The target is precorrin-2 dehydrogenase from Enterococcus, possibly just one domain of it.

Target sequence: MYPVLLDISQRKIILIGAGKIATRKVTSLLAGGGRCIQVIAPKATPEIKEFAQAGQLTYLSREYQKGDLAGFDFVFICTDDPSVNLQARKEVGSNQWVNDTTCKEHSTFCSPGVVTTKEFTYTVSSHVQDPRKTKAAKEELQAWLEGKQS

Starting binder sequence: NKLSFPPDDLDPEDRRYAQRFVAARTPAEQDALARELYREAKALAGGEEAEAAASSAYHQANEPDADDPDYLEHLERLLKVFIENNRRARQ

Folding the sequences together gives this model.
């Protein structure tokens, strides 16, 4: 994987799914300056509904439909319904960046662990793609950075 | 770990995996169970949708920033997929 920082403030972002995984992705996208975010799912977490009420994203309370991905730059596939995930995966265009949480080999990008300070963004990714090791390393880095205040 | 379903009427093989889920306390035990369940559930899948169910559960358990309850939820989901694929393979 080639590490980059992206300005996503002008990018169109769609998430298929609105559960816990989607909520973590949305939270990270908003913190990273995302401004054009659409979420499609029959049901959503309270957090996603709160973001929508605050105008921070558009939530469509319905099933995924063919054609829903059109015009988006970034696609997140993160439902708990395998048939929806499979359909969305097949409909991603070659010019779209995809994070498929249901099949990592179909993803064209991933998000690292992130720790942000006033002046710096620190990122953590494991070389073997082990998210439990990545989480532990992120927490250790965050604790080290917070300890430097004293 | 607690099952969200009663294990009483499971076939012996399915019950053995359910018991491993309940007993798996360390990340190493959980990872070994996840890998084995994924391999077996894929092998038993009768079609693309059944294979996608196993793939979804396994990869979403391994999503970055998942906490332990979230990981266990998806690991149990993978267990359920295995049991269903195994049941269908017997029919």
């Amino acid at each position: 994987m080639y590490p980059v920082l992206l300005d996503i403030s002008q990018r169109k972002i769609i998430l298929i799914g609105a559960g816990k995984i989607a909520t973590r992705k949305v939270t990270s996208l908003l913190a990273g300056g995302g401004r054009c975010i659409q979420v499609i799912a029959p049901k959503a977490t309270p957090e996603i509904k709160e973001f929508a009420q605050a105008g921070q994203l558009t939530y469509l309370s319905r099933e995924y439909q063919k054609g829903d991905l059109a015009g988006f730059d970034f696609v997140f596939i993160c439902t708990d319904d395998p048939s929806v995930n499979l359909q969305a995966r097949k409909e991603v265009g070659s010019n779209q960046w995809v994070n498929d949480t249901t099949c990592k080999e179909h993803s064209t990008f991933c998000s690292p662990g992130v720790v942000t300070t006033k002046e710096f963004t620190y990122t953590v990714s494991s070389h073997v793609q082990d998210p439990r090791k990545t989480k532990a390393a992120k927490e250790e880095l965050q604790a080290w950075l917070e300890g430097k205040q004293s | 770990n607690k099952l969200s379903f009663p294990p009483d009427d499971l076939d012996p093989e399915d019950r053995r995996y359910a018991q491993r889920f309940v007993a798996a306390r360390t990340p190493a035990e959980q990872d070994a169970l996840a890998r084995e369940l994924y391999r077996e559930a894929k092998a038993l899948a009768g079609g693309e949708e059944a294979e996608a169910a196993a793939s979804s559960a396994y990869h979403q358990a391994n999503e970055p920033d998942a906490d332990d309850p979230d990981y266990l939820e998806h690991l149990e989901r993978l267990l359920k997929v295995f049991i269903e694929n195994n049941r269908r393979a017997r029919q």

All structures and outcomes here are computed predictions, untested by experiment.

Q: The first variant makes replacements D9G and H59N in the binder. D9, in a loop, has no steady target contact. H59, in helix 3, lies against target T102, C103 and K104 and hydrogen-bonds to the T102 backbone. Does the variant bind better?

A: No, it is predicted to bind worse, and no reliable pose emerges. Asparagine is smaller than histidine and glycine loosens a loop, but neither can be blamed individually. The starting sequence remains the working design.

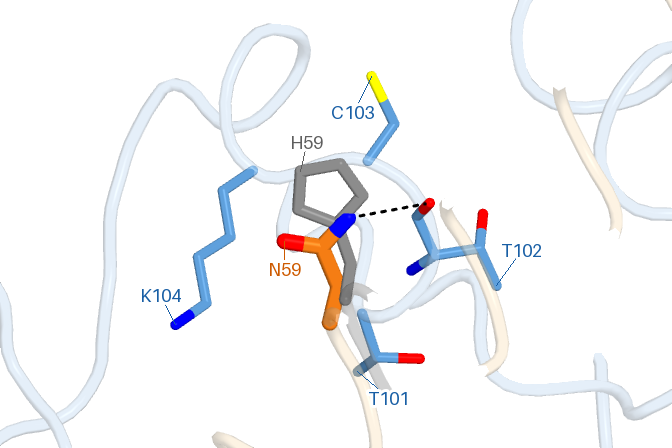
H59N beside target T101 to K104, with the old side chain gray, the new one orange and target residues blue. In every panel, a dashed line is a polar contact in that particular model; the text follows the consensus of the predictions, so the two can differ.

Q: In binder helix 4, H74 only grazes target I21, and L75 has no steady contact. Do H74N and L75F help or hurt?

A: Neither, by prediction. The new residues have no steady hold on the target, which suggests that these positions contribute little here. The working design is unchanged.

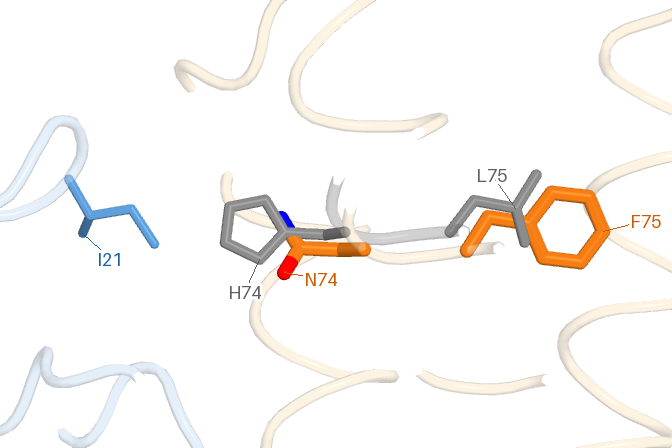
H74N and L75F with target I21.

Q: Also in helix 4, binder E73 forms a salt bridge with target K20, and R77 rests against target D80. Should I expect E73T and R77E to leave binding intact, or change it?

A: Expect a change for the worse, with the binder's placement uncertain. Threonine has no charge to offer K20, and glutamate would put an acid beside the acidic D80. Either could explain the decline, and neither is kept.

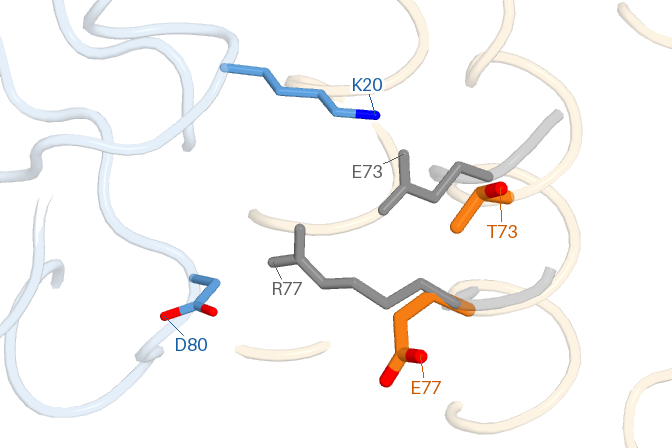
E73T and R77E with target K20 and D80.

Q: In helix 3, binder S56 touches target T102 and N62 touches target P131. Loop residue E63 lies against target I21 and T101 and pairs with K25, while binder E73 pairs with K20. Is there any binding benefit from S56G, N62D, E63D and E73Y?

A: None. The set is a large predicted liability and yields no trustworthy pose. Glycine can weaken a helix, aspartate at 63 may fall short of K25, and tyrosine cannot form a salt bridge. The causes cannot be separated, and the variant is dropped.

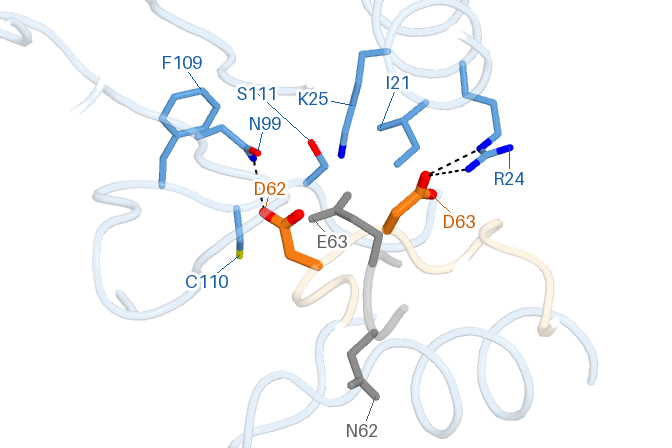
N62D and E63D near target I21, R24, K25 and S111.

Q: Binder A52, in helix 3, just brushes target P82, and loop residue D67 just brushes target K135. What is the verdict on A52F and D67S?

A: Unfavorable, with much weaker predicted binding and no dependable pose. Such light contacts explain little. A phenyl ring may not fit where alanine sits, and serine gives up a negative charge near a lysine. The working design stands.

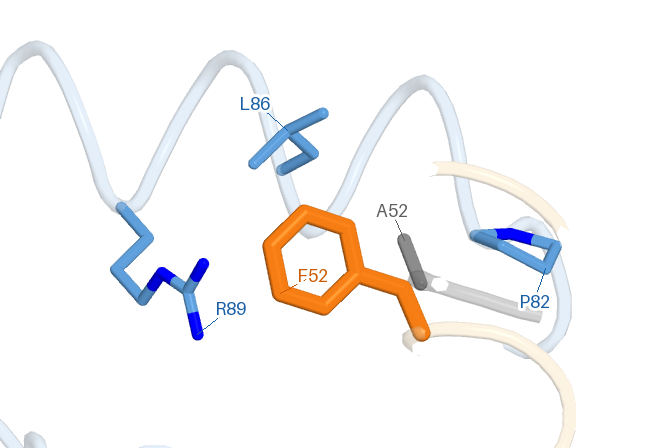
A52F beside target P82, L86 and R89.

Q: Binder Q30, in helix 2, hydrogen-bonds to target R132. In helix 3, E48 touches target L86 and pairs with K90, while Q60 nestles against target I21, T101 and T102, hydrogen-bonding to T101 and the T79 backbone. Binder E63 meets target I21, T101 and K25. Do Q30N, E48D, Q60N and E63V improve binding?

A: No, predicted binding is far worse, and the model cannot place the binder with confidence. The first three replacements keep their chemistry but lose a carbon of reach, and valine removes the charge facing K25. Length may matter here, though no replacement is tested alone. None is retained.

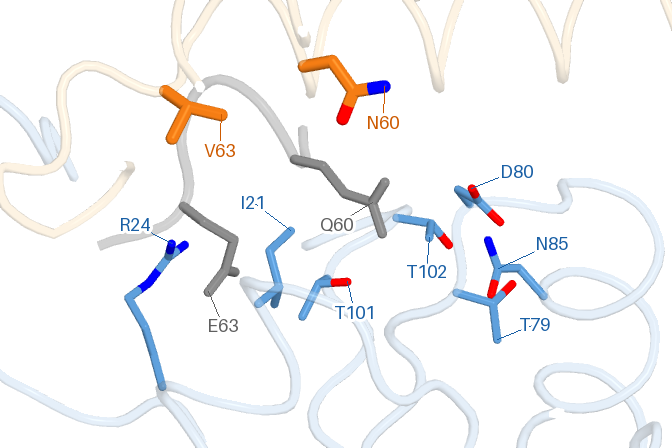
Q60N and E63V, overlaid on the earlier design's pose, near target I21, T79, T101 and T102.

Q: In the loop after helix 3, binder E63 contacts target I21, T101 and K25, and the backbone of A66 hydrogen-bonds to target K135. Do E63T and A66Q help or hurt?

A: They hurt predicted binding and leave the pose unresolved. Short, neutral threonine cannot reproduce the salt bridge to K25, which is a plausible cause. Glutamine could still make a backbone bond, so its role is unclear. Both are set aside.

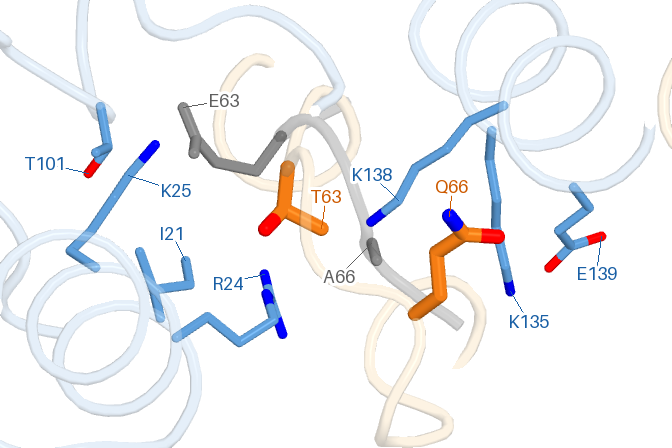
E63T and A66Q, overlaid on the earlier design's pose, near target I21, K25, T101 and K135.

Q: In helix 4, binder D70 forms a salt bridge with target R24, and Y71 leans on target R132. Should I expect D70K and Y71E to preserve binding, or change it?

A: Expect a large change for the worse, with no convincing pose. Lysine probably turns attraction to R24 into repulsion. Glutamate complements the charge of R132 but removes the ring that lay against it. The working design stays.

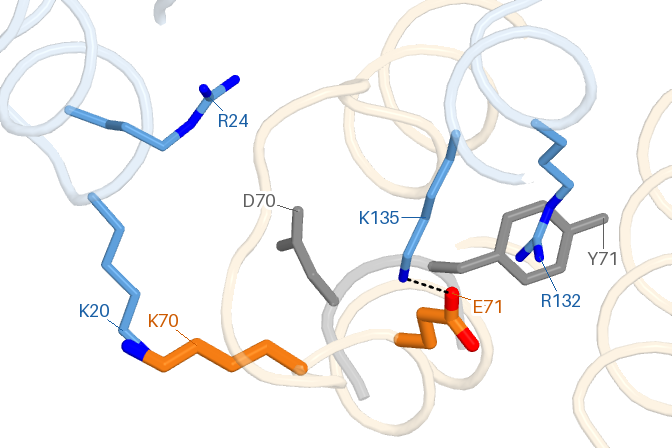
D70K and Y71E with target K20, R24, R132 and K135.

Q: Binder Q60 hydrogen-bonds to target T79 and T101 while touching I21 and T102, and binder E63 reaches target I21, T101 and K25. Is there any benefit from Q60L and E63D?

A: None. They are a major predicted liability, and the binder's position is uncertain. Leucine's side chain cannot hydrogen-bond, and aspartate keeps the charge but shortens the reach. Either loss could be responsible, and the pair is discarded.

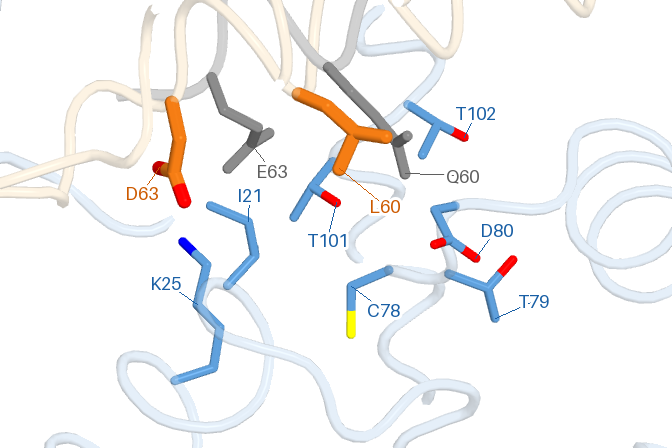
Q60L and E63D near target I21, K25, T79, T101 and T102.

Q: Binder D9 has no steady target contact, and E49, in helix 3, hydrogen-bonds to target S83. What is the verdict on D9G and E49L?

A: Favorable: predicted binding improves. L49 trades the hydrogen bond for close contact with target P82 and S83, while G9 stays out of the interface. Leucine against the nonpolar proline ring is the likelier source of the gain, although it is not isolated. This variant becomes the working design.

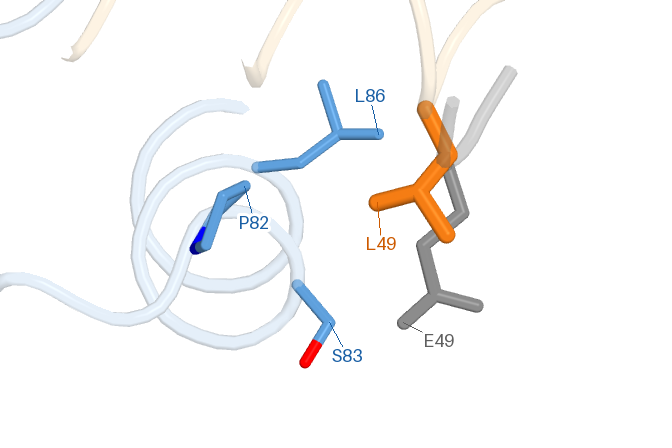
E49L beside target P82, S83 and L86.

Q: Binder L49 now covers target P82 and S83, and Y71 rests on target R132. Do L49A and Y71R make the binder bind better?

A: No, it is predicted to bind worse. A49 loses steady contact, and R71 brings a positive charge close to R132. Binder D31 gains a salt bridge with R132, but this apparently cannot offset the lost packing and likely repulsion. The working design keeps L49 and Y71.

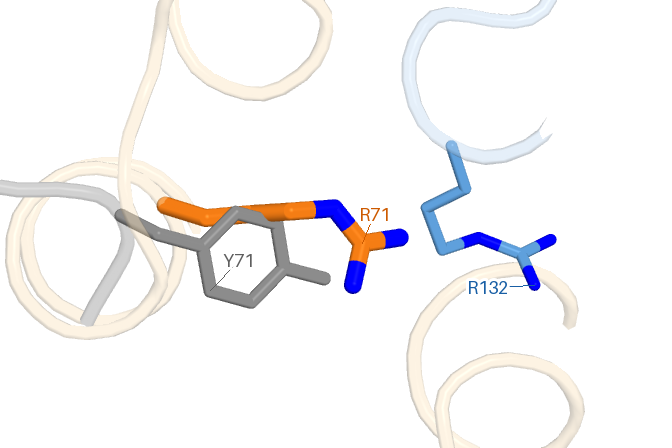
Y71R beside target R132.

Q: Binder R16 in helix 1 and Y38 in helix 2 have no steady target contact. In the working design, A52 touches target L86, and H59 lies along target T102, C103 and K104. Do R16A, Y38L, A52G and H59N help or hurt?

A: They hurt predicted binding greatly, and no credible pose appears. Glycine removes the methyl group facing L86 and may loosen helix 3, while the replacements at 16 and 38 could disturb the binder's own fold. The share due to H59N is unknown. Nothing carries forward.

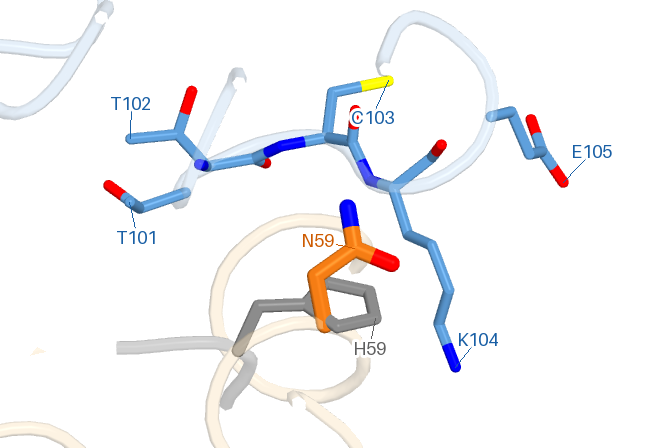
H59N near target T101 to E105.

Q: Binder H59 sits against target T102, C103 and K104, and N62 against target P131. P69 and N86, in binder helix 4, have no steady contact. Should I expect H59N, N62Q, P69E and N86Q to leave binding intact, or change it?

A: Expect a change for the better. N59 hydrogen-bonds to the backbone of target T102 and K104 while touching T102 and C103. The longer Q62 reaches K104 as well as P131, and binder D31 gains a salt bridge with target R132. E69 and Q86 make no steady contact.

An amide suits exposed backbone, but H59N also appears in two variants that fare worse, so its value may depend on the accompanying replacements. All four enter the working design.

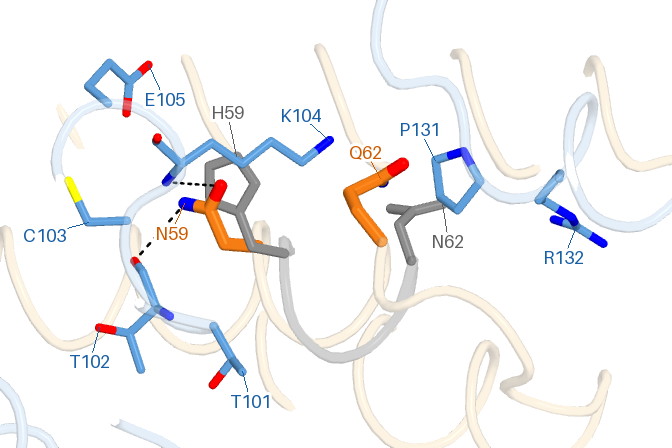
H59N and N62Q near target T102, C103, K104 and P131.

Q: Binder D70 now forms salt bridges with target K20 and R24, and Y71 lies against target R132. Is there any benefit from D70E and Y71F?

A: Yes, a predicted benefit. E70 keeps the bridge to R24 and rests against K20, and F71 stays on R132, though binder Q62 loses touch with target K104. The acid and the ring both survive, and tyrosine's hydroxyl seems dispensable. The contacts do not clearly explain the gain. Both replacements join the working design.

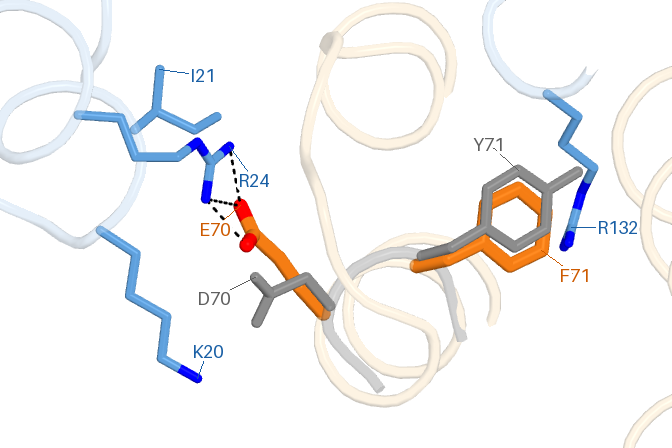
D70E and Y71F with target K20, I21, R24 and R132.

Q: Binder E48 touches target L86 and pairs with K90, while D67 only skims target K135. What is the verdict on E48Y and D67Y?

A: Unfavorable, with weaker predicted binding. Y48 loses the salt bridge and hardly reaches L86, and Y67 still only skims K135. Removing acids near lysines, with no new packing in return, probably accounts for it. Neither is adopted.

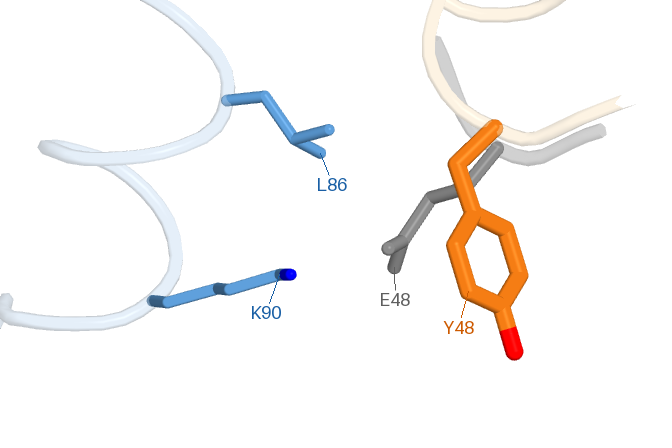
E48Y beside target L86 and K90.

Q: Binder loop residue P64 lightly touches target R24 and S111, and H74 grazes target I21. Do P64E and H74D strengthen binding?

A: No, predicted binding falls. E64 settles against target S125 and T134, hydrogen-bonding to both and to the S126 backbone, while D74 still grazes I21. Elsewhere, binder D65 gains contact with target R24 but loses its salt bridge to K138. Binder D31 loses its bridge to target R132, and binder E63 slips off target I21. Removing proline may rearrange the loop at a cost that outweighs the new bonds, though H74D could contribute. The working design is unchanged.

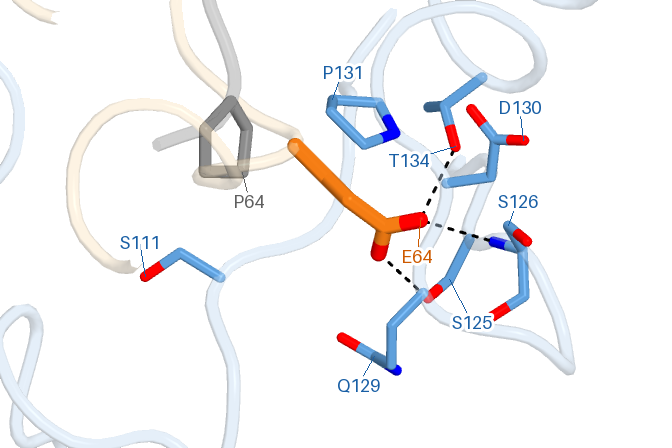
P64E near target S111, S125, S126 and T134.

The best design overall carries D9G, E49L, H59N, N62Q, P69E, D70E, Y71F and N86Q. Its modelled interface is confident, and it is predicted to bind far better than the start.

Final binder sequence: NKLSFPPDGLDPEDRRYAQRFVAARTPAEQDALARELYREAKALAGGELAEAAASSAYNQAQEPDADDEEFLEHLERLLKVFIENQRRARQ

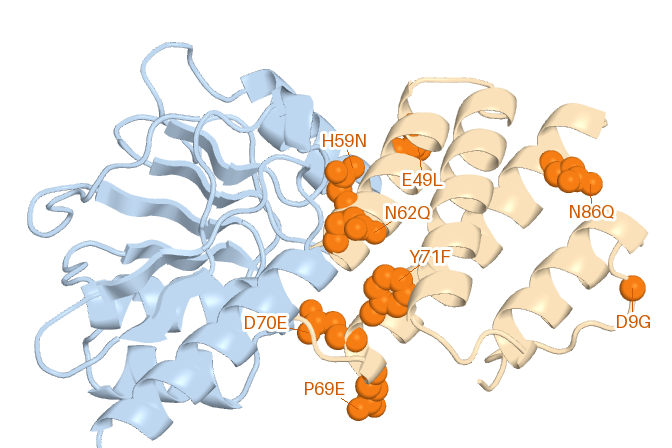
The final complex, with the target pale blue, the binder pale orange and side chains that differ from the start as orange spheres.

Q: What does this target want from a binder?

A: The predictions favor nonpolar contact from binder helix 3, with leucine at 49 against target P82 and S83 and a small alanine at 52 beside target L86. Further along, they favor hydrogen-bonding side chains: Q60 for target T79 and T101 and, in the final combination, N59 for the backbone of target T102 and K104, with Q62 against target P131.

They also favor acids facing the target's many positive charges. Binder E48 meets K90, E63 meets K25, D65 meets K138, E70 meets R24 and E73 meets K20. Target R132 is surrounded by binder Q30, D31 and an aromatic ring at 71, while binder R77 complements target D80.

The predictions argue against positive charge at 70 or 71, negative charge at 77, shorter side chains at 60 or 63, phenylalanine or glycine at 52, and giving up E48 or P64. Every variant combines replacements, so these preferences for individual positions remain inferences.